A tryptophan on a helix of the head completion nuclease marked one side of the site targeted by this nanobody. A histidine sat a turn further along, and the site spread from there over neighboring strands and loops. The structures described here were computed rather than measured, as was each verdict on whether a substitution strengthened, weakened or preserved binding.

The target sequence: MSKYAQGKFQLQNPQKYVGNKTPTYRSSWEYVFMQFCDNNPNILQWASEAVHINYKNPLTGKNTIYVPDFLLTYQDAHGKPHAEVVEVKPKKETTLEGAKNVRDQAAAILNMAKWEAARIWCKAHGMTFRIVTEDMIFHQGRK

The starting nanobody: EVQLVESGGGLVQAGGSLRLSCVASGINFSRGLLAWYRQPPGNERDWVATIWGRFPFYADSVKGRFTVSRDNAKNTLYLQMNSLEPEDTATYYCWDLLNDIWGQGTLVTVSS

Predicted structure:
Amino acid sequence: MSKYAQGKFQLQNPQKYVGNKTPTYRSSWEYVFMQFCDNNPNILQWASEAVHINYKNPLTGKNTIYVPDFLLTYQDAHGKPHAEVVEVKPKKETTLEGAKNVRDQAAAILNMAKWEAARIWCKAHGMTFRIVTEDMIFHQGRK
Amino acid sequence: EVQLVESGGGLVQAGGSLRLSCVASGINFSRGLLAWYRQPPGNERDWVATIWGRFPFYADSVKGRFTVSRDNAKNTLYLQMNSLEPEDTATYYCWDLLNDIWGQGTLVTVSS
Repeated sequence: MSKYAQGKFQLQNPQKYVGNKTPTYRSSWEYVFMQFCDNNPNILQWASEAVHINYKNPLTGKNTIYVPDFLLTYQDAHGKPHAEVVEVKPKKETTLEGAKNVRDQAAAILNMAKWEAARIWCKAHGMTFRIVTEDMIFHQGRK
Repeated sequence: EVQLVESGGGLVQAGGSLRLSCVASGINFSRGLLAWYRQPPGNERDWVATIWGRFPFYADSVKGRFTVSRDNAKNTLYLQMNSLEPEDTATYYCWDLLNDIWGQGTLVTVSS
């Protein structure tokens, strides 16, 4: 269901949200992930667009900034805390094999550079970088 | 509006201990995500430790030697540094991740 492409997310549990800006979704996939963060009791705190990661754009050669979709903490089934940086992305945009034209191929190359920089950044901060696709989002109610 | 001020740096012999403080103003400290970084002479800033809520996270190079903690009543982040080594020589900074604000730093020199 795509009843809105973007908008400001209304928090039901504002005590969990630690971002400085009102969370803004730009896709139904981001909206569903925001609902997950807001409503799931294992998600302790979360923020939207809170992390700025420097990387070199491989298409232009210029240094620039990647802003991942989410930052969150949760406890696993053993009570151990985790900190994660999350990007919500369609599965086809996670590989070059999913890119059907020059524009999609350029986006996939750019995403690979961003996400490698994000993995490095997260490791350097004791965090994990995770890409969440539509399969994960639309089956979230099961697991 | 947001300010971070580090203190407690100085000269210490190898094997010694030092406690750094970072006083924050202009933020809701109890909800903040705060971290310590260090910049060795001539090098880039390296992450040291982060505290998120009550949960600390540490770089491998300092685990077991350094302890990060917070005092919400004093709006202060601490870094207790034990078993110091010359490689720990650096300017230490605190960082507020959510506001992307850095302090001015405090110098720690560890002599052998």

With each chain numbered sequentially, not by an antibody scheme, that target pair was W121 and H125. The binder's W95 and L97 in CDR3 lay against W121, while its framework residues Y37 and W47 met H125. In CDR2, W52 and F55 rested on the target's strands, and R31 in CDR1 hydrogen-bonded to the backbone around target Q15. Each design was made from the best one so far, the parent sequence.

L97P, in CDR3, was predicted to destabilize the complex severely. The leucine had nestled against target L71 and W121, and with proline the binder could not be placed reliably. Proline has less reach and restricts the backbone, so it may have both removed a hydrophobic contact and distorted the loop.

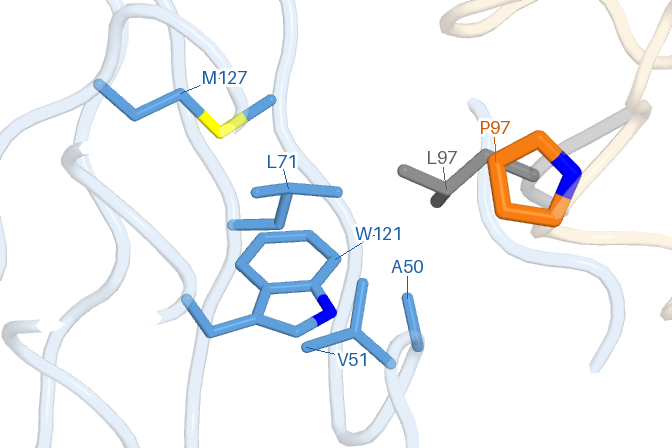
L97P near target L71, W121 and M127, with the old side chain in gray, the new one in orange and target residues in blue. Each close-up shows one of several predicted models, with close polar atoms joined by dashes; only those that persist from model to model count as bonds in the text.

One position along, L98M gave higher predicted affinity and became the parent sequence. Leucine had touched target V18 and made a backbone hydrogen bond to N20, whereas methionine lay against target A50. The binder's R31 and W52 took up contact with V18, although W52 left target T73 and A83. A flexible, unbranched side chain may have reached a spot that leucine could not.

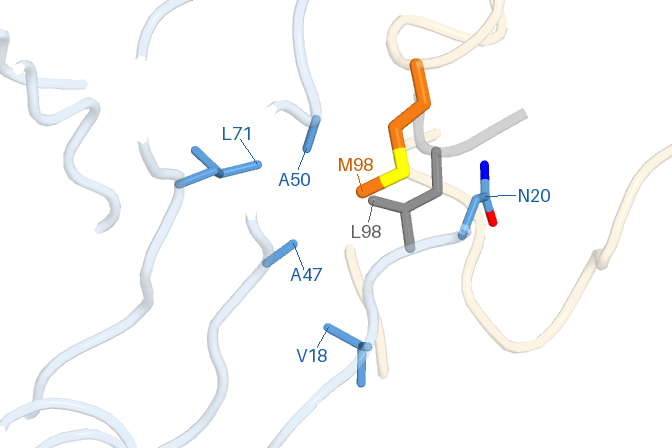
L98M among target V18, N20, A47, A50 and L71.

P56T+N99Q, spanning CDR2 and CDR3, was expected to enhance affinity, and both substitutions were carried forward. Position 56 had no consistent target contact before or after, and position 99 only grazed target N20 either way. Binder K63 also came near target K80, a pairing of like charges that would not normally help. The contacts did not explain the gain, and neither substitution could be credited alone.

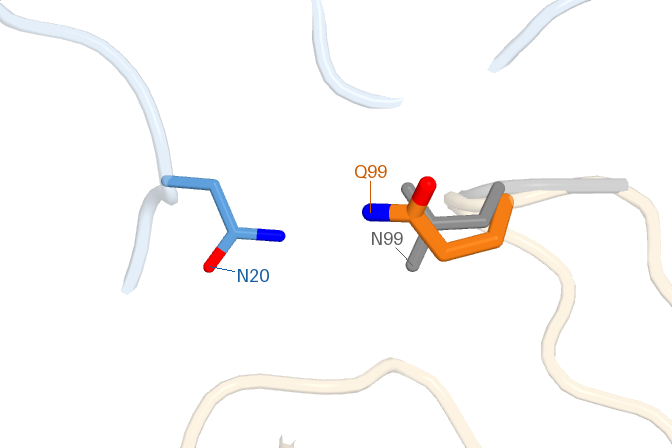
N99Q beside target N20.

Predicted affinity was much lower with F57M in CDR2. The phenylalanine had covered target P81, H82 and A83, while the methionine touched target G126 in a shifted pose. Binder W52 also lost its backbone hydrogen bond to target Q45. The flat ring probably helped seat CDR2 along the strand in a way that a flexible chain could not.

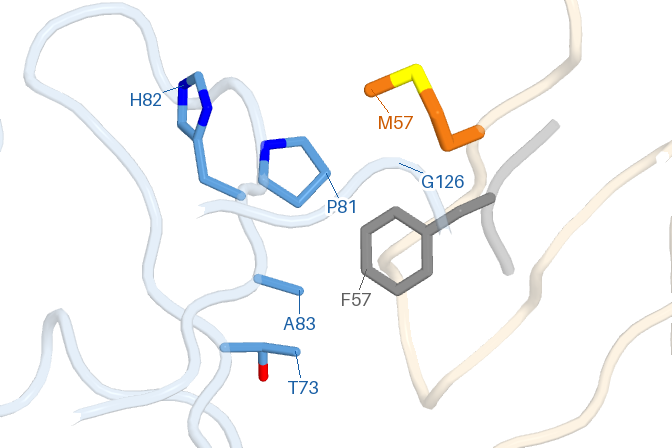
F57M with target P81, H82, A83 and G126.

N28T+W52I was expected to hurt badly. Binder N28 in CDR1 had made no lasting contact, but W52 had spread across target V18, Q45, W46, A47, L71 and L72 and hydrogen-bonded to the V18 backbone. No dependable pose emerged for this design. Losing the broad indole ring was the likelier cause, though the two substitutions were not tested separately.

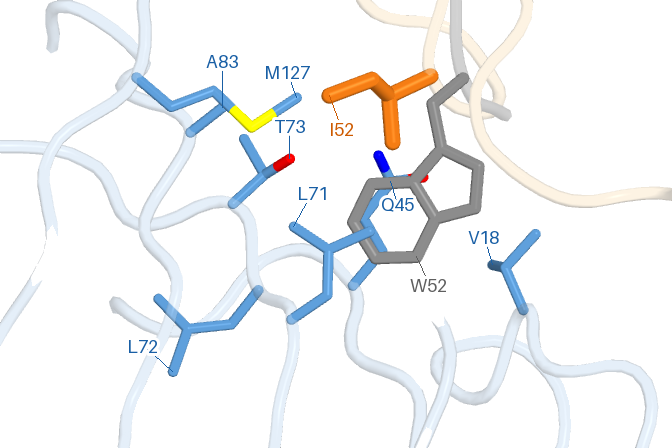
W52I laid onto the parent's pose, with target V18, Q45, L71, L72 and T73.

R31N, in CDR1, left predicted affinity about the same, and the parent sequence stayed. Arginine had hydrogen-bonded to the backbone of target Y17 and G19 and leaned on V18, whereas asparagine merely brushed V18 and N20. Those bonds apparently added little, perhaps because water could satisfy the target loop about as well.

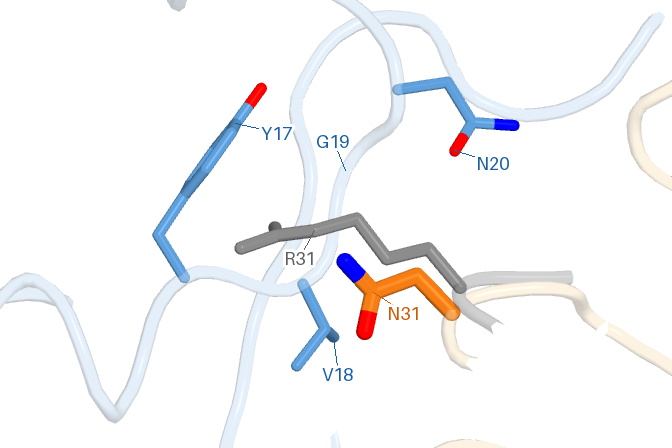
R31N next to target Y17, V18, G19 and N20.

The CDR2 design W52D+F55Y was predicted to destabilize the complex greatly. The pose moved, and the tryptophan's wide footprint shrank to an aspartate touching and hydrogen-bonding to target T73. Tyrosine kept the phenylalanine's contacts with target L44 and P81 but traded Q45 and T73 for Q75, to which it hydrogen-bonded. The new polar bonds seemingly could not repay the lost packing, though either substitution could have contributed.

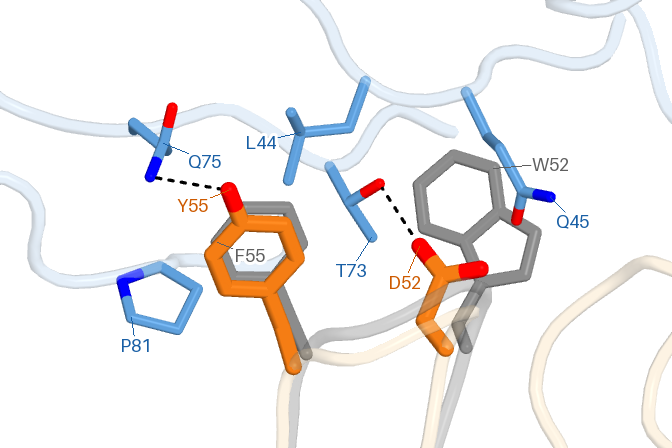
W52D+F55Y with target L44, Q45, T73, Q75 and P81, the old binder laid onto the new pose.

In CDR1, R31T+L33W was expected to reduce affinity sharply. Binder R31 had bonded to the loop around target V18, and L33 had sat against target L71 and M127. The new design found no trustworthy placement. Since position 31 had already tolerated losing its arginine, suspicion fell on tryptophan crowding the space at 33, although threonine could not be cleared.

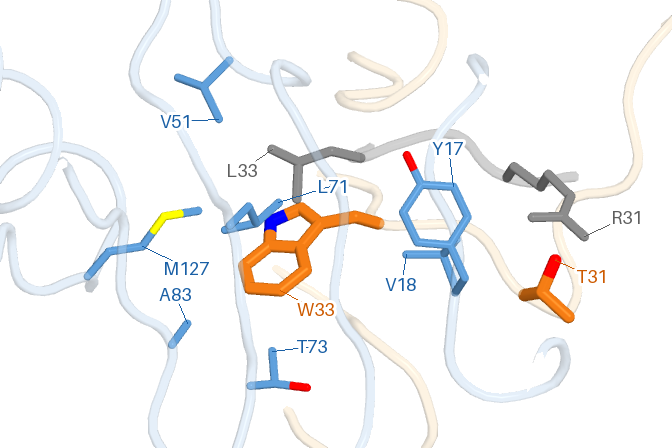
R31T+L33W with target Y17, V18, L71 and M127.

F55W, in CDR2, lowered predicted affinity by a wide margin. The larger ring still touched target L44 and P81, but it left Q45 and T73 for Q75, as tyrosine had done. Elsewhere, binder L33 lost contact with target M127. Phenylalanine may have fitted closer to these strands than either bulkier aromatic could.

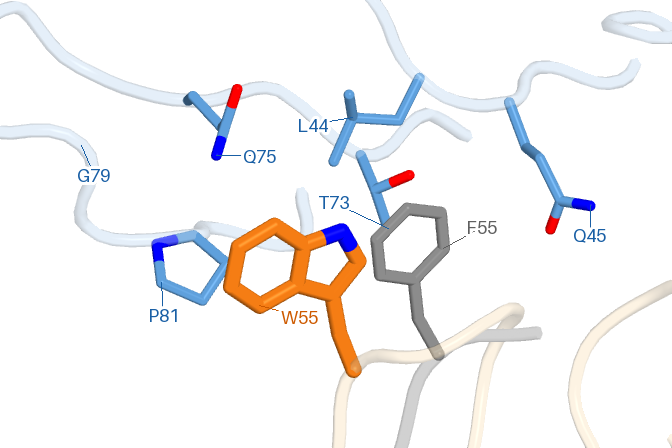
F55W among target L44, Q45, T73, Q75 and P81.

M98L, which restored the starting residue in CDR3, was expected to hurt a great deal. Methionine had rested on target A50, and with leucine the binding pose became uncertain. This agreed with the earlier preference for methionine. The contacts did not account for the size of the drop, however, since leucine had supported a pose before P56T+N99Q was added.

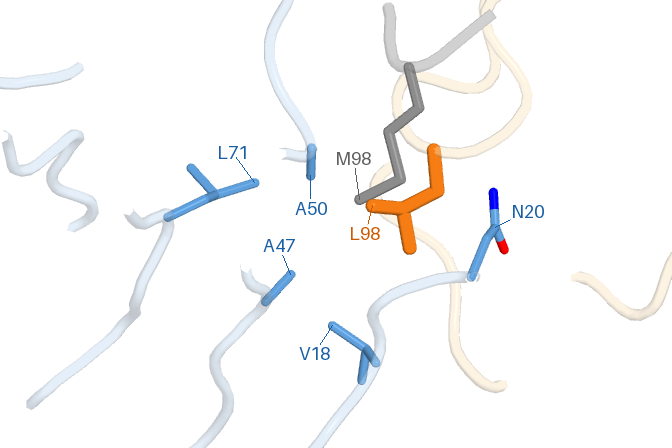
M98L with target V18, N20, A47, A50 and L71.

With L33I+F57Y, predicted affinity was far lower. Binder L33 had contacted target L71 and M127, and F57 the stretch from target P81 to A83, but the design gave no reliable pose for comparison. Isoleucine moves a branch toward the backbone, and tyrosine adds a hydroxyl that needs room and a polar partner. Either could have upset a close fit.

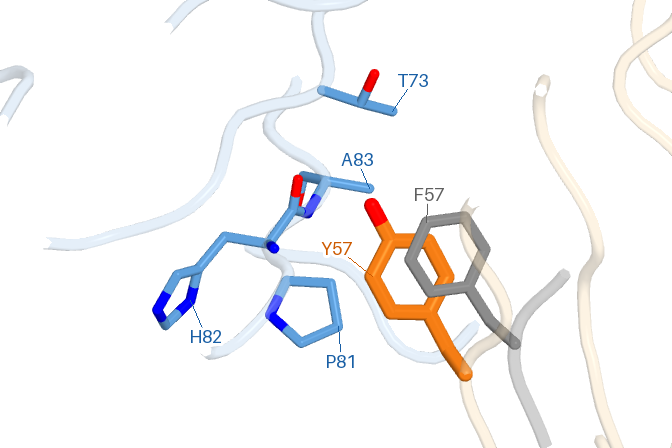
F57Y beside target T73, P81, H82 and A83.

G53S, in CDR2, was predicted to destabilize the complex markedly. Glycine had skimmed target V18 and Q45, and serine skimmed only Q45. Next door, binder W52 gained target T73 but lost W46 and its backbone hydrogen bond to Q45. These modest changes explained little, so the loop may have needed a backbone shape that glycine adopts more easily.

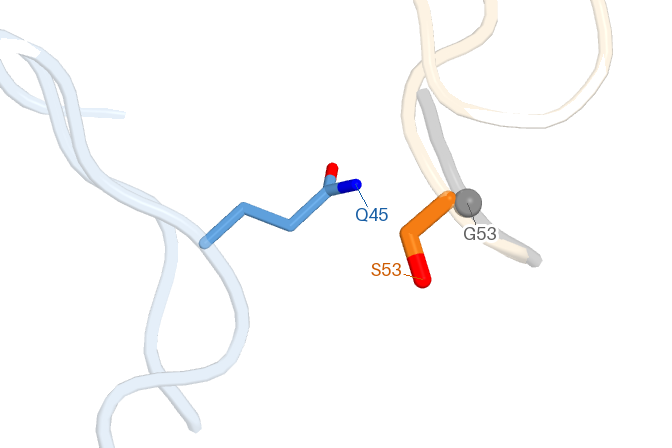
G53S near target Q45, the old binder laid onto the new pose.

L33V, in CDR1, was predicted to stabilize the complex and entered the parent sequence. Valine kept the contact with target M127 and gave up L71. Binder W52 rearranged, leaving target V18 and W46, touching T73, and bonding to Q45 through its side chain instead of its backbone. A smaller residue at 33 may have given that ring room to settle. This would also fit the poor results with tryptophan and isoleucine, though both had come with a second substitution.

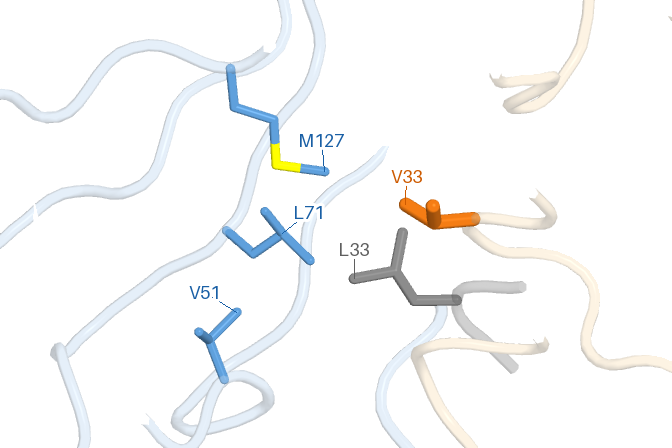
L33V with target V51, L71 and M127.

T50R+Q99N, in CDR2 and CDR3, was expected neither to help nor to hurt, and was not kept. Where threonine had scarcely reached target H125, arginine hydrogen-bonded to the backbone of H125 and G126 and lay against M127. Asparagine turned a glancing contact with target N20 into a hydrogen bond. Possibly offsetting these gains, binder V33 lost target M127, and binder R31 lost target Q15 and V18.

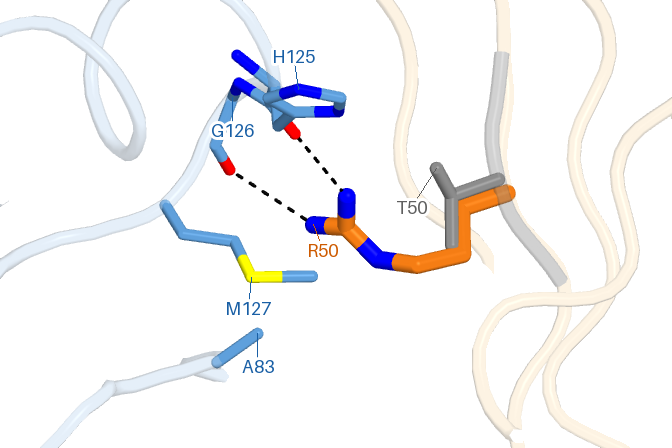
T50R, from the paired design, with target A83, H125, G126 and M127.

T50R alone left predicted affinity essentially unchanged, so the parent sequence stood. Arginine made the same contacts with target H125, G126 and M127, and binder V33 again lost M127, suggesting an exchange of contacts with no net benefit. Comparison with the paired design also implied that asparagine versus glutamine at binder position 99 mattered little in this setting.

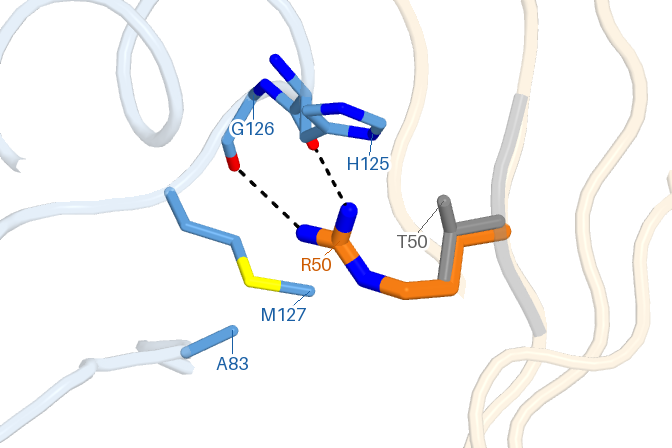
T50R on its own, with target A83, H125, G126 and M127.

The best design overall was L33V+P56T+L98M+N99Q, with a confidently modelled interface and much higher predicted affinity than the starting nanobody.

Its sequence: EVQLVESGGGLVQAGGSLRLSCVASGINFSRGVLAWYRQPPGNERDWVATIWGRFTFYADSVKGRFTVSRDNAKNTLYLQMNSLEPEDTATYYCWDLMQDIWGQGTLVTVSS

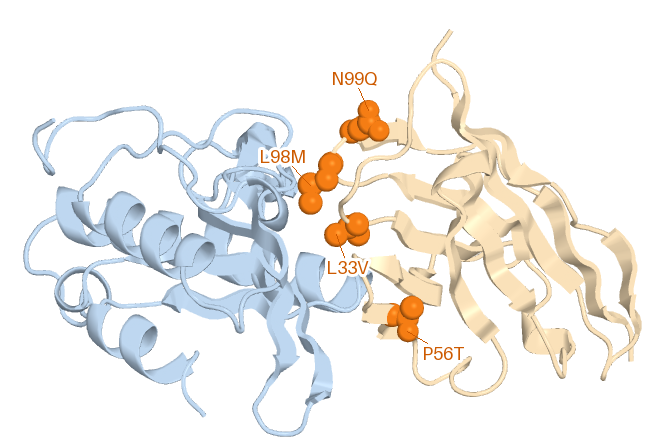
The whole final complex, with the target in pale blue, the binder in pale orange and side chains that differ from the start as orange spheres.

The predictions favored a binder that laid well-fitted aromatic rings across the target's strands: W52 on target Q45 and L71 to T73, F55 by target L44 and P81, and F57 along target P81 to A83. They also preferred glycine at binder position 53, a small hydrophobic valine at 33 against target M127, and a flexible methionine at 98, which finished against target A47 and L71. On the helix, target W121 and H125 were covered by the binder's L97 and by its Y37, W47 and W95, three aromatics that were never varied.

Hydrogen bonds lost at binder position 31 or added at 50 made little computed difference. The changes to avoid were proline at 97, leucine at 98, serine at 53, tryptophan at 55 and methionine at 57, along with, on the weaker evidence of paired substitutions, replacing W52 or enlarging residue 33. Against this target, the predictions rewarded hydrophobic side chains of suitable size and shape more than extra polar contacts.